Designing a nanobody against PTS sugar transporter subunit IIA

The target, PTS sugar transporter subunit IIA from the bacterial candidate phyla, has this sequence: MDLKLADRLSPETVITNLKAREKMGAIREIAEHLVKKGLILNNEEFLRAIDNRENLESTGIGDGIAIPHAKTDAVRDLILTLAISKAGVDFEAVDGKPSHIIFMIVSPDSHKGEYIRILARLSKLVRKKGFKDRLLEARSKAEIIDVIRGLE

The starting nanobody has this sequence: QVQLQESGGGLVQAGGSLRLSCAASGGTISRYSMGWFRQAPGKEREFVAASSSRGRRTYYADSVRGRFTISRDNAKNTVYLEMNSLKPEDTAVYYCAAPPPWLTEVSAEELYLFWGQGTQVTVSS

Folding the sequences together gives this model.
Amino acid sequence: MDLKLADRLSPETVITNLKAREKMGAIREIAEHLVKKGLILNNEEFLRAIDNRENLESTGIGDGIAIPHAKTDAVRDLILTLAISKAGVDFEAVDGKPSHIIFMIVSPDSHKGEYIRILARLSKLVRKKGFKDRLLEARSKAEIIDVIRGLE
Amino acid sequence: QVQLQESGGGLVQAGGSLRLSCAASGGTISRYSMGWFRQAPGKEREFVAASSSRGRRTYYADSVRGRFTISRDNAKNTVYLEMNSLKPEDTAVYYCAAPPPWLTEVSAEELYLFWGQGTQVTVSS
């Protein structure tokens, strides 16, 4: 079965108004949202895993996009989260510009194959012409998911 | 879009050395991790070596550690694989490849977006 990004998103894992303005604040805000939805088993371990990954190289890839990701057993299943920040987050991006679209991918070690496929599919999506503009123009969580479904 | 071209392959005696080059065009490699993979006849393509975008970290498959050295020359937009103490088991088509710049999962073939055409290395016993 072909793994689709849109099938791993739901209104519960889309955040349309991320408030934080810097990297760790954004990561904590997303984690808090997921905790409220019951998706994180151990918040401290979750945050540590992402922080450890960010310390290797920033996942602020430029052009307004960041892709924080980690493997950890702090989650039961692979979680793909999409957060939108109109104001932008200082994610320490390689081009020095704020990140407005943040994809967070976290997976237990037992889902390594799915984790790799999601990352590969995402890397292709973010290179698509017009992707960022269409996503930022979307007016609802459902429309955001539809944009991803149509471009992936 | 980055295009990759390998060169430097050929026939070499066991115990010998060979240097592969991977020239990039249509983009600069300074922001990419760069990897080498190889595929022997009848086998799946396997990871060989990778160099992080800034060159501060290098990664090697266990089968080549200590014998192969990956390096880069960002001014020439080129990555190298220096292969020493070659064995018949090293016979393969060698591919240069690049993942997205942000990715550190360097051994997972499916994460590499750009691939060269490959260069044949044959190690005779």

The site on the target combines helical residues (R53, L56, and a face running from K112 to R127), the strand residues H69 and K71, and loops that include E57, I61, D63, I67 and E92 to D95. Both chains are numbered sequentially, without an antibody numbering scheme. All structures and effects here come from computation, not from experiment. Every mutation is in the binder, and each design is built on the current lead and compared with it. The first lead is the starting nanobody, which has no reliably modelled pose.

P101L, in CDR3, is predicted to be advantageous and becomes the current lead. The complex now takes a defined pose, with the new leucine against target I61, I67 and L119. A flexible aliphatic side chain suits this hydrophobic patch, and removing proline may also free the loop to reach it.

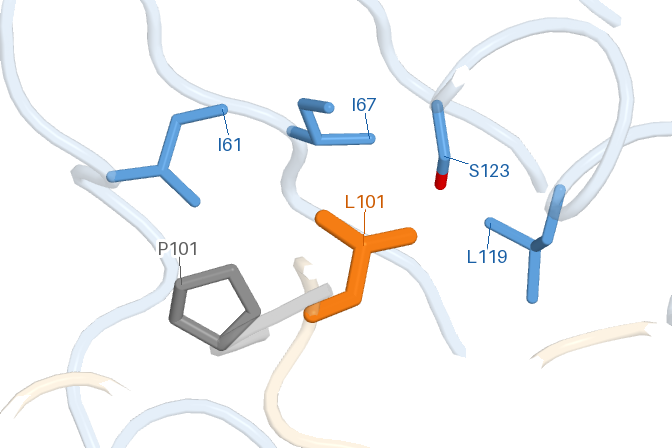
P101L near target I61, I67, L119 and S123, with the old binder laid onto the new pose; in close-ups the old side chain is gray, the new one orange and the target's residues blue. Only one of the repeated predictions is pictured each time, with dashes for its possible hydrogen bonds; the text goes by what most predictions agree on, which may be fewer bonds.

L113W, also in CDR3, underperforms in silico. The leucine rests against target S123 and K124, whereas with tryptophan no convincing pose emerges. The indole may be too large for this spot on the helix.

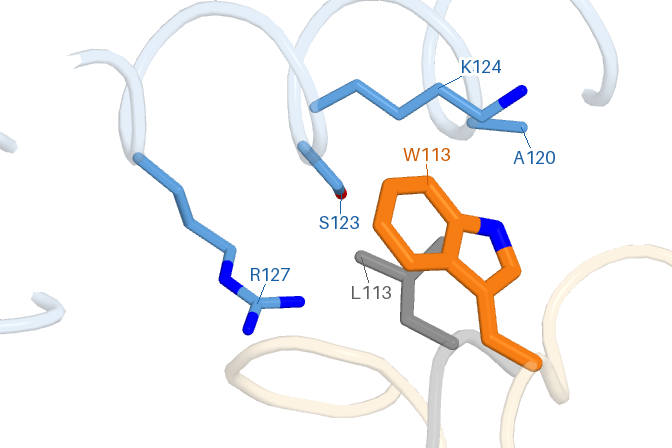
L113W with target A120, S123, K124 and R127.

T104I gives a predicted loss. The CDR3 threonine only grazes target L56, and isoleucine lies against target H69 instead. Binder R57 gains contacts with target N55 and L56, but binder L103 leaves H69 and L119, and the backbone of binder W102 loses its hydrogen bond to target R53. The added hydrophobic group seems to displace its neighbors.

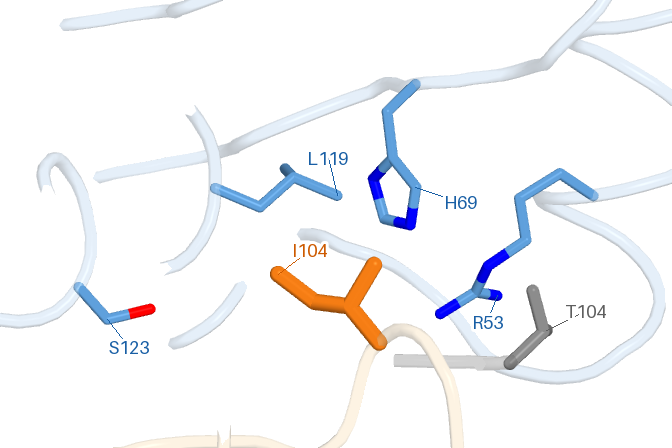
T104I with target R53, H69, L119 and S123, the old binder laid onto the new pose.

L113V is predicted to be harmful. The shorter valine gives up leucine's packing on target S123 and only brushes K124. CDR2 picks up hydrogen bonds to target E57, but binder L103 comes away from target H69 and L119, and binder E105 from I116. In this background, shortening the side chain appears to loosen CDR3.

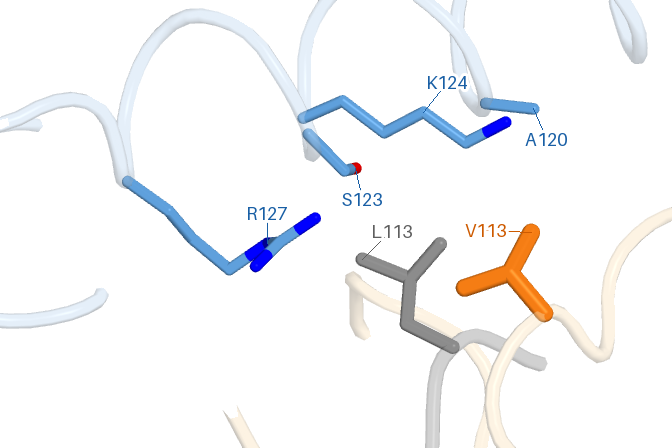
L113V with target A120, S123, K124 and R127.

L111I is predicted to be damaging. This CDR3 leucine sits against target I116, L119 and A120, and its isomer leaves the complex without a dependable pose. Hydrophobicity hardly changes, so the likely cause is shape: isoleucine branches closer to the backbone.

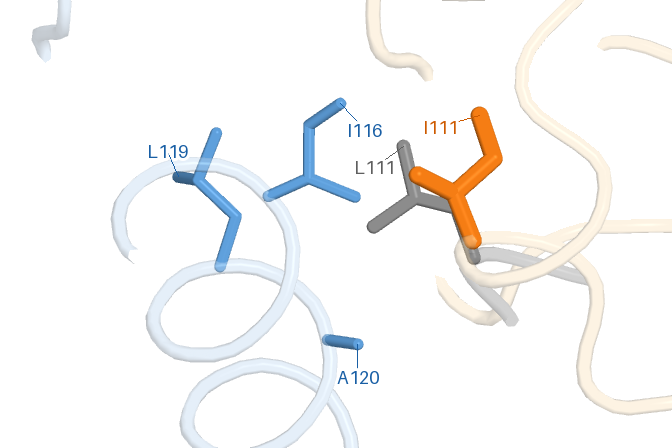
L111I with target I116, L119 and A120.

L113F is predicted to be tolerated, with no clear gain, so the lead stays. Phenylalanine keeps leucine's contacts with target S123 and K124 and extends to A120. New packing elsewhere comes with the loss of binder L103's contact with target L119. The position apparently has room for a single ring, though it does not profit from one.

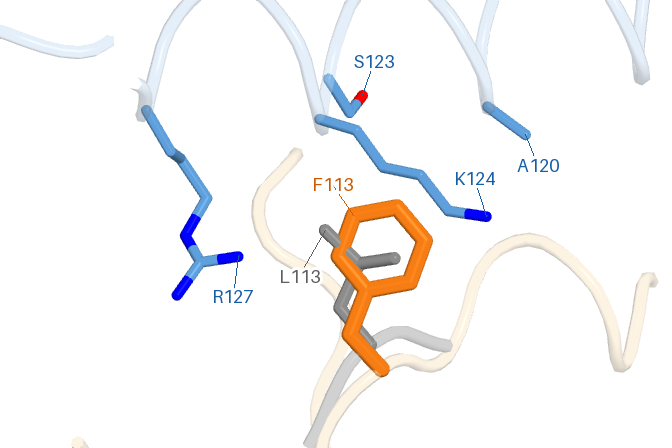
L113F with target A120, S123, K124 and R127.

S53H+R54K+P100K underperforms in silico. In the lead, binder S53 in CDR2 hydrogen-bonds to target E57, binder R54 skims the same residue, and P100 in CDR3 leans on target S123. The mutant has no trustworthy pose. Histidine might crowd E57, or lysine 100 might be repelled by the basic end of the target helix, but the effects cannot be separated.

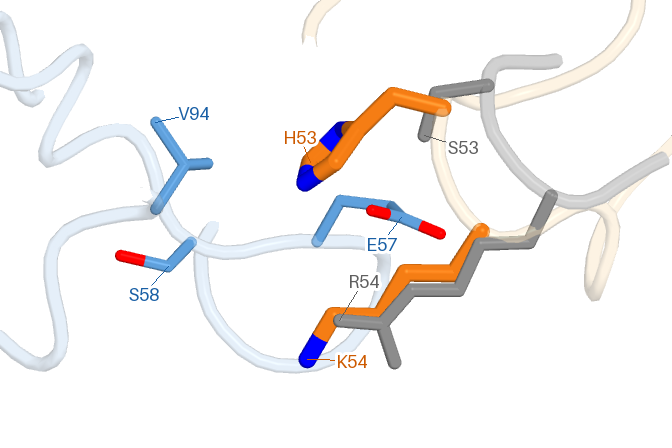
S53H and R54K with target E57, S58 and V94.

P100I+L103I+E105D, all in CDR3, brings a large predicted gain and becomes the current lead. Isoleucine 100 keeps proline's contact with target S123 and also reaches R127. Isoleucine 103 meets target H69 and L119, as leucine did. Aspartate 105 retains the salt bridge to target K71 and the packing on I116, and adds a salt bridge to K112. Binder R57 also settles against target L56. Wider packing and an acid shared between lysines are plausible reasons, but no single mutation can take the credit.

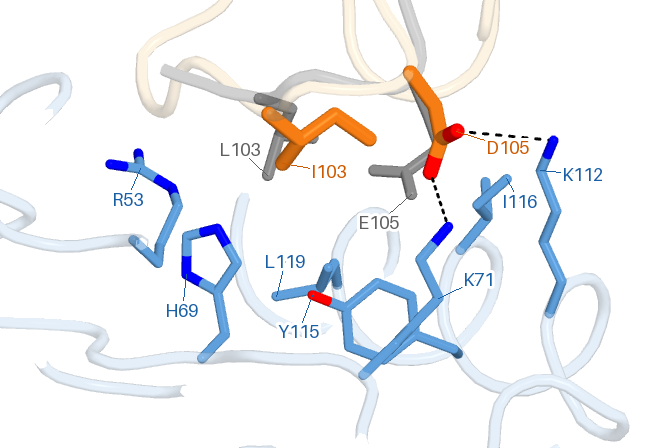
E105D and L103I with target R53, H69, K71, K112, Y115, I116 and L119.

P99A outperforms that design in silico by a wide margin and takes over as the current lead. Neither proline nor alanine at this CDR3 position makes lasting contact with the target. The new contacts are in CDR2, where binder R54 packs against target E57 and V94 and hydrogen-bonds to the backbone of E92. The effect is presumably indirect: releasing proline's constraint on the backbone may let the loops seat better.

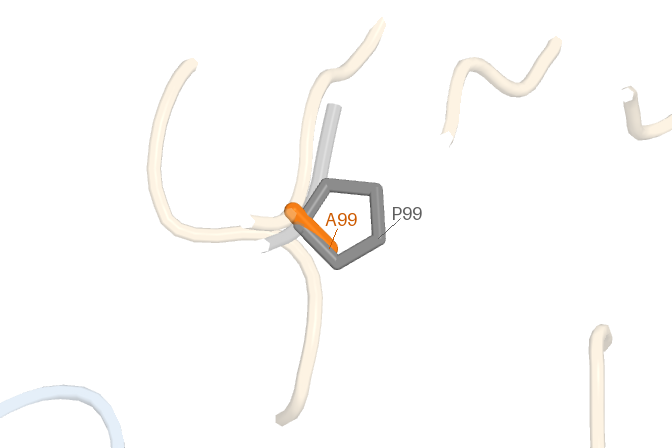
P99A, with no target residue close enough to be drawn.

E110Q, in CDR3, is predicted to be harmless but no better, and is not carried forward. Glutamate and glutamine both lie against target I116, which suggests that this contact does not need the charge.

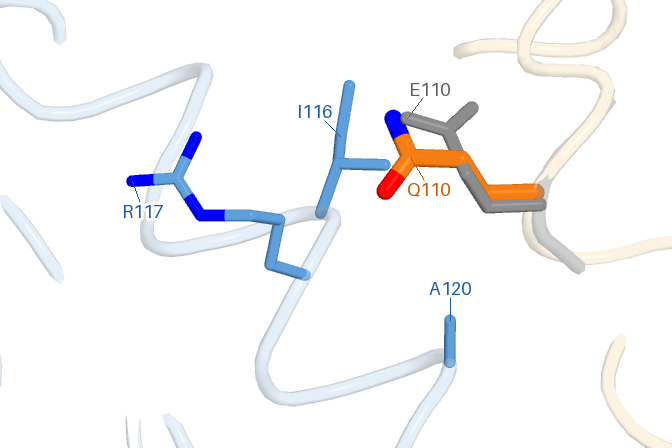
E110Q with target I116, R117 and A120.

R31Y+S53T+L113V is neutral in silico, and the lead is unchanged. In CDR1, tyrosine 31 gives up arginine's salt bridge to target D63, stays on V94 and adds D95. Threonine 53 keeps the backbone hydrogen bond to target E57 but loses the one from serine's side chain. Valine 113 leaves target S123 and K124 and only grazes R127. Binder G55 and R56 gain backbone hydrogen bonds to E57, while binder R54 and R57 lose some packing. L113V alone was a predicted loss on an earlier lead, so either its partners compensate or the newer lead is more forgiving.

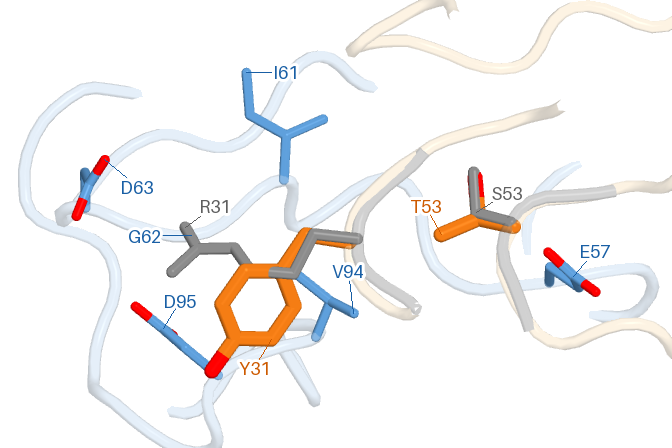
R31Y and S53T with target E57, I61, G62, D63, V94 and D95.

S53N+R54L+I100L is predicted to be harmful. Asparagine 53 keeps only the backbone hydrogen bond to target E57. Leucine 54 stays on E57 but loses arginine's packing on V94 and its hydrogen bond to the E92 backbone, which a leucine side chain cannot make. Leucine 100 remains on target S123 and trades R127 for I61. Binder R56 gains contact with E57, but binder R31, R57 and W102 all lose packing. The thinner hold on the target loops may explain the result, though no mutation is isolated.

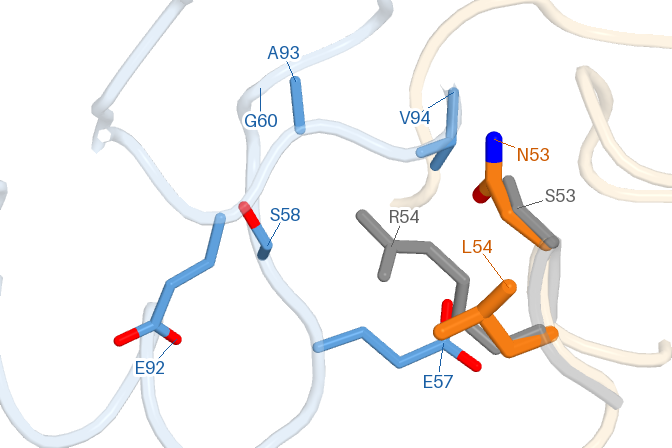
R54L and S53N with target E57, S58, G60, E92, A93 and V94.

S30M, in CDR1, makes no appreciable predicted difference and is not kept. Serine and methionine alike only skim target V94, so the longer side chain seems to find nothing to fill.

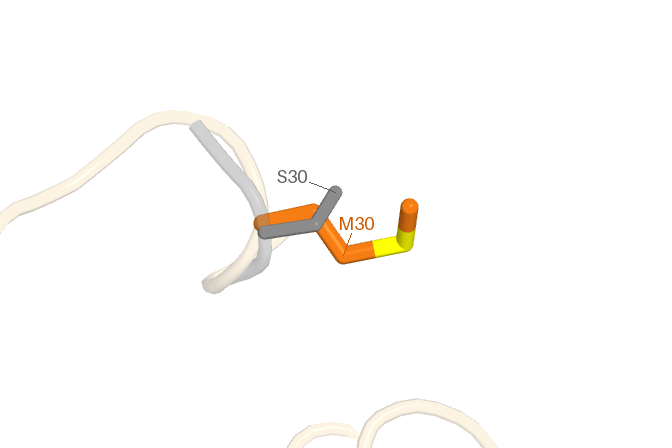
S30M, with no target residue close enough to be drawn.

G55N+I100L+F114L gives a large predicted loss. In CDR2, glycine 55 lightly touches target E57, whereas asparagine hydrogen-bonds to the backbone of target L56. Binder R54 gains a salt bridge to E57, but the hydrogen bonds from binder S52 and the S53 backbone to E57 disappear. In CDR3, leucine 100 keeps target R127 but loses S123, and leucine 114 only brushes R127, where phenylalanine packed. Replacing glycine may distort CDR2 while the helix contacts weaken, but the blame cannot be divided.

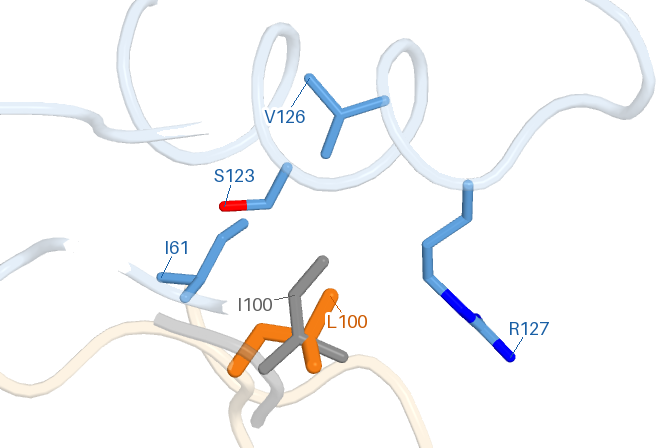
I100L with target I61, S123, V126 and R127.

E110D is predicted to be tolerated and leaves the lead in place. The shorter aspartate drops glutamate's contact with target I116 and just touches A120. Together with E110Q, this suggests that neither charge nor length is critical here.

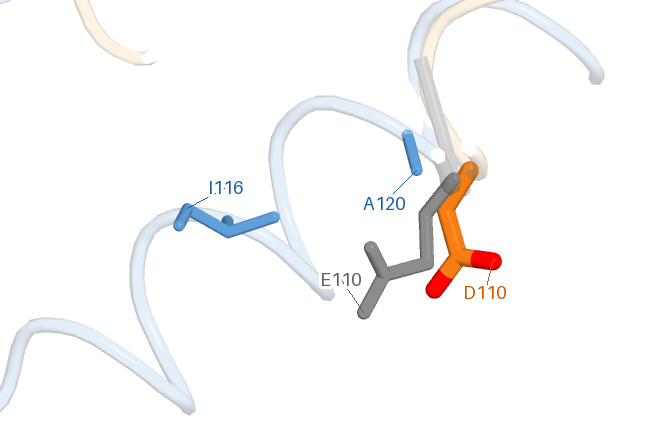
E110D with target I116 and A120.

D105G is predicted to be damaging. Glycine cannot replace aspartate's salt bridges to target K71 and K112 or its packing on I116. Binder I103, T104 and L111 gain some packing, but I100 leaves target R127, L101 leaves H69 and W102 no longer packs against R53. This single mutation supports the idea that the acid anchors CDR3.

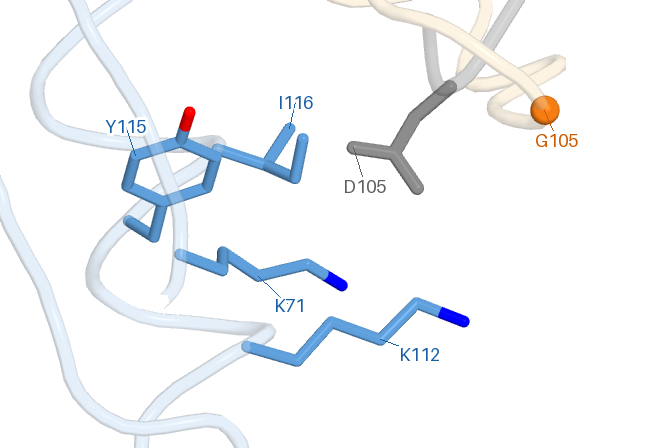
D105G with target K71, K112, Y115 and I116.

The best design overall is the lead established by P99A. It carries P99A+P100I+P101L+L103I+E105D, has a confidently modelled interface, and far outperforms the starting nanobody in silico. Its sequence is: QVQLQESGGGLVQAGGSLRLSCAASGGTISRYSMGWFRQAPGKEREFVAASSSRGRRTYYADSVRGRFTISRDNAKNTVYLEMNSLKPEDTAVYYCAAAILWITDVSAEELYLFWGQGTQVTVSS

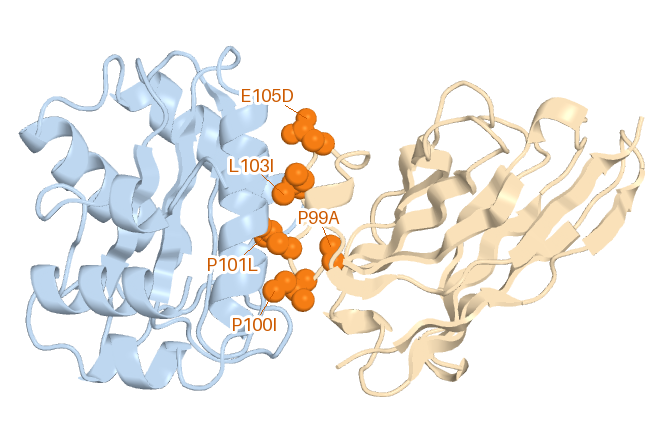
The whole final complex, with the target pale blue, the binder pale orange and the side chains that differ from the start as orange spheres.

For this target, the predictions favor a largely hydrophobic CDR3 with a well-placed acid. Binder L101 covers target I61, I67, H69 and L119, W102 meets target R53, L56 and E57, and I103 rests on H69. Along the target helix, they favor leucine at binder 111 against L119 and A120, and leucine or phenylalanine at 113 against S123 and K124. Binder I100 and F114 pack against target R127, though their support comes only from combined mutations. Position 105 should be acidic, with aspartate bridging target K71 and K112, and alanine is preferred to proline at 99.

Outside CDR3, the favored design uses binder S52, S53 and R54 to hydrogen-bond to target E57, with R54 also reaching the E92 backbone and binder R31 pairing with target D63. Binder positions 30 and 110 accept the substitutions tried. The predictions argue against restoring proline at 99 or 101, and against isoleucine at 104 or 111, tryptophan at 113 and glycine at 105. Valine at 113 is risky, as are combinations that disturb CDR2 and position 100 together.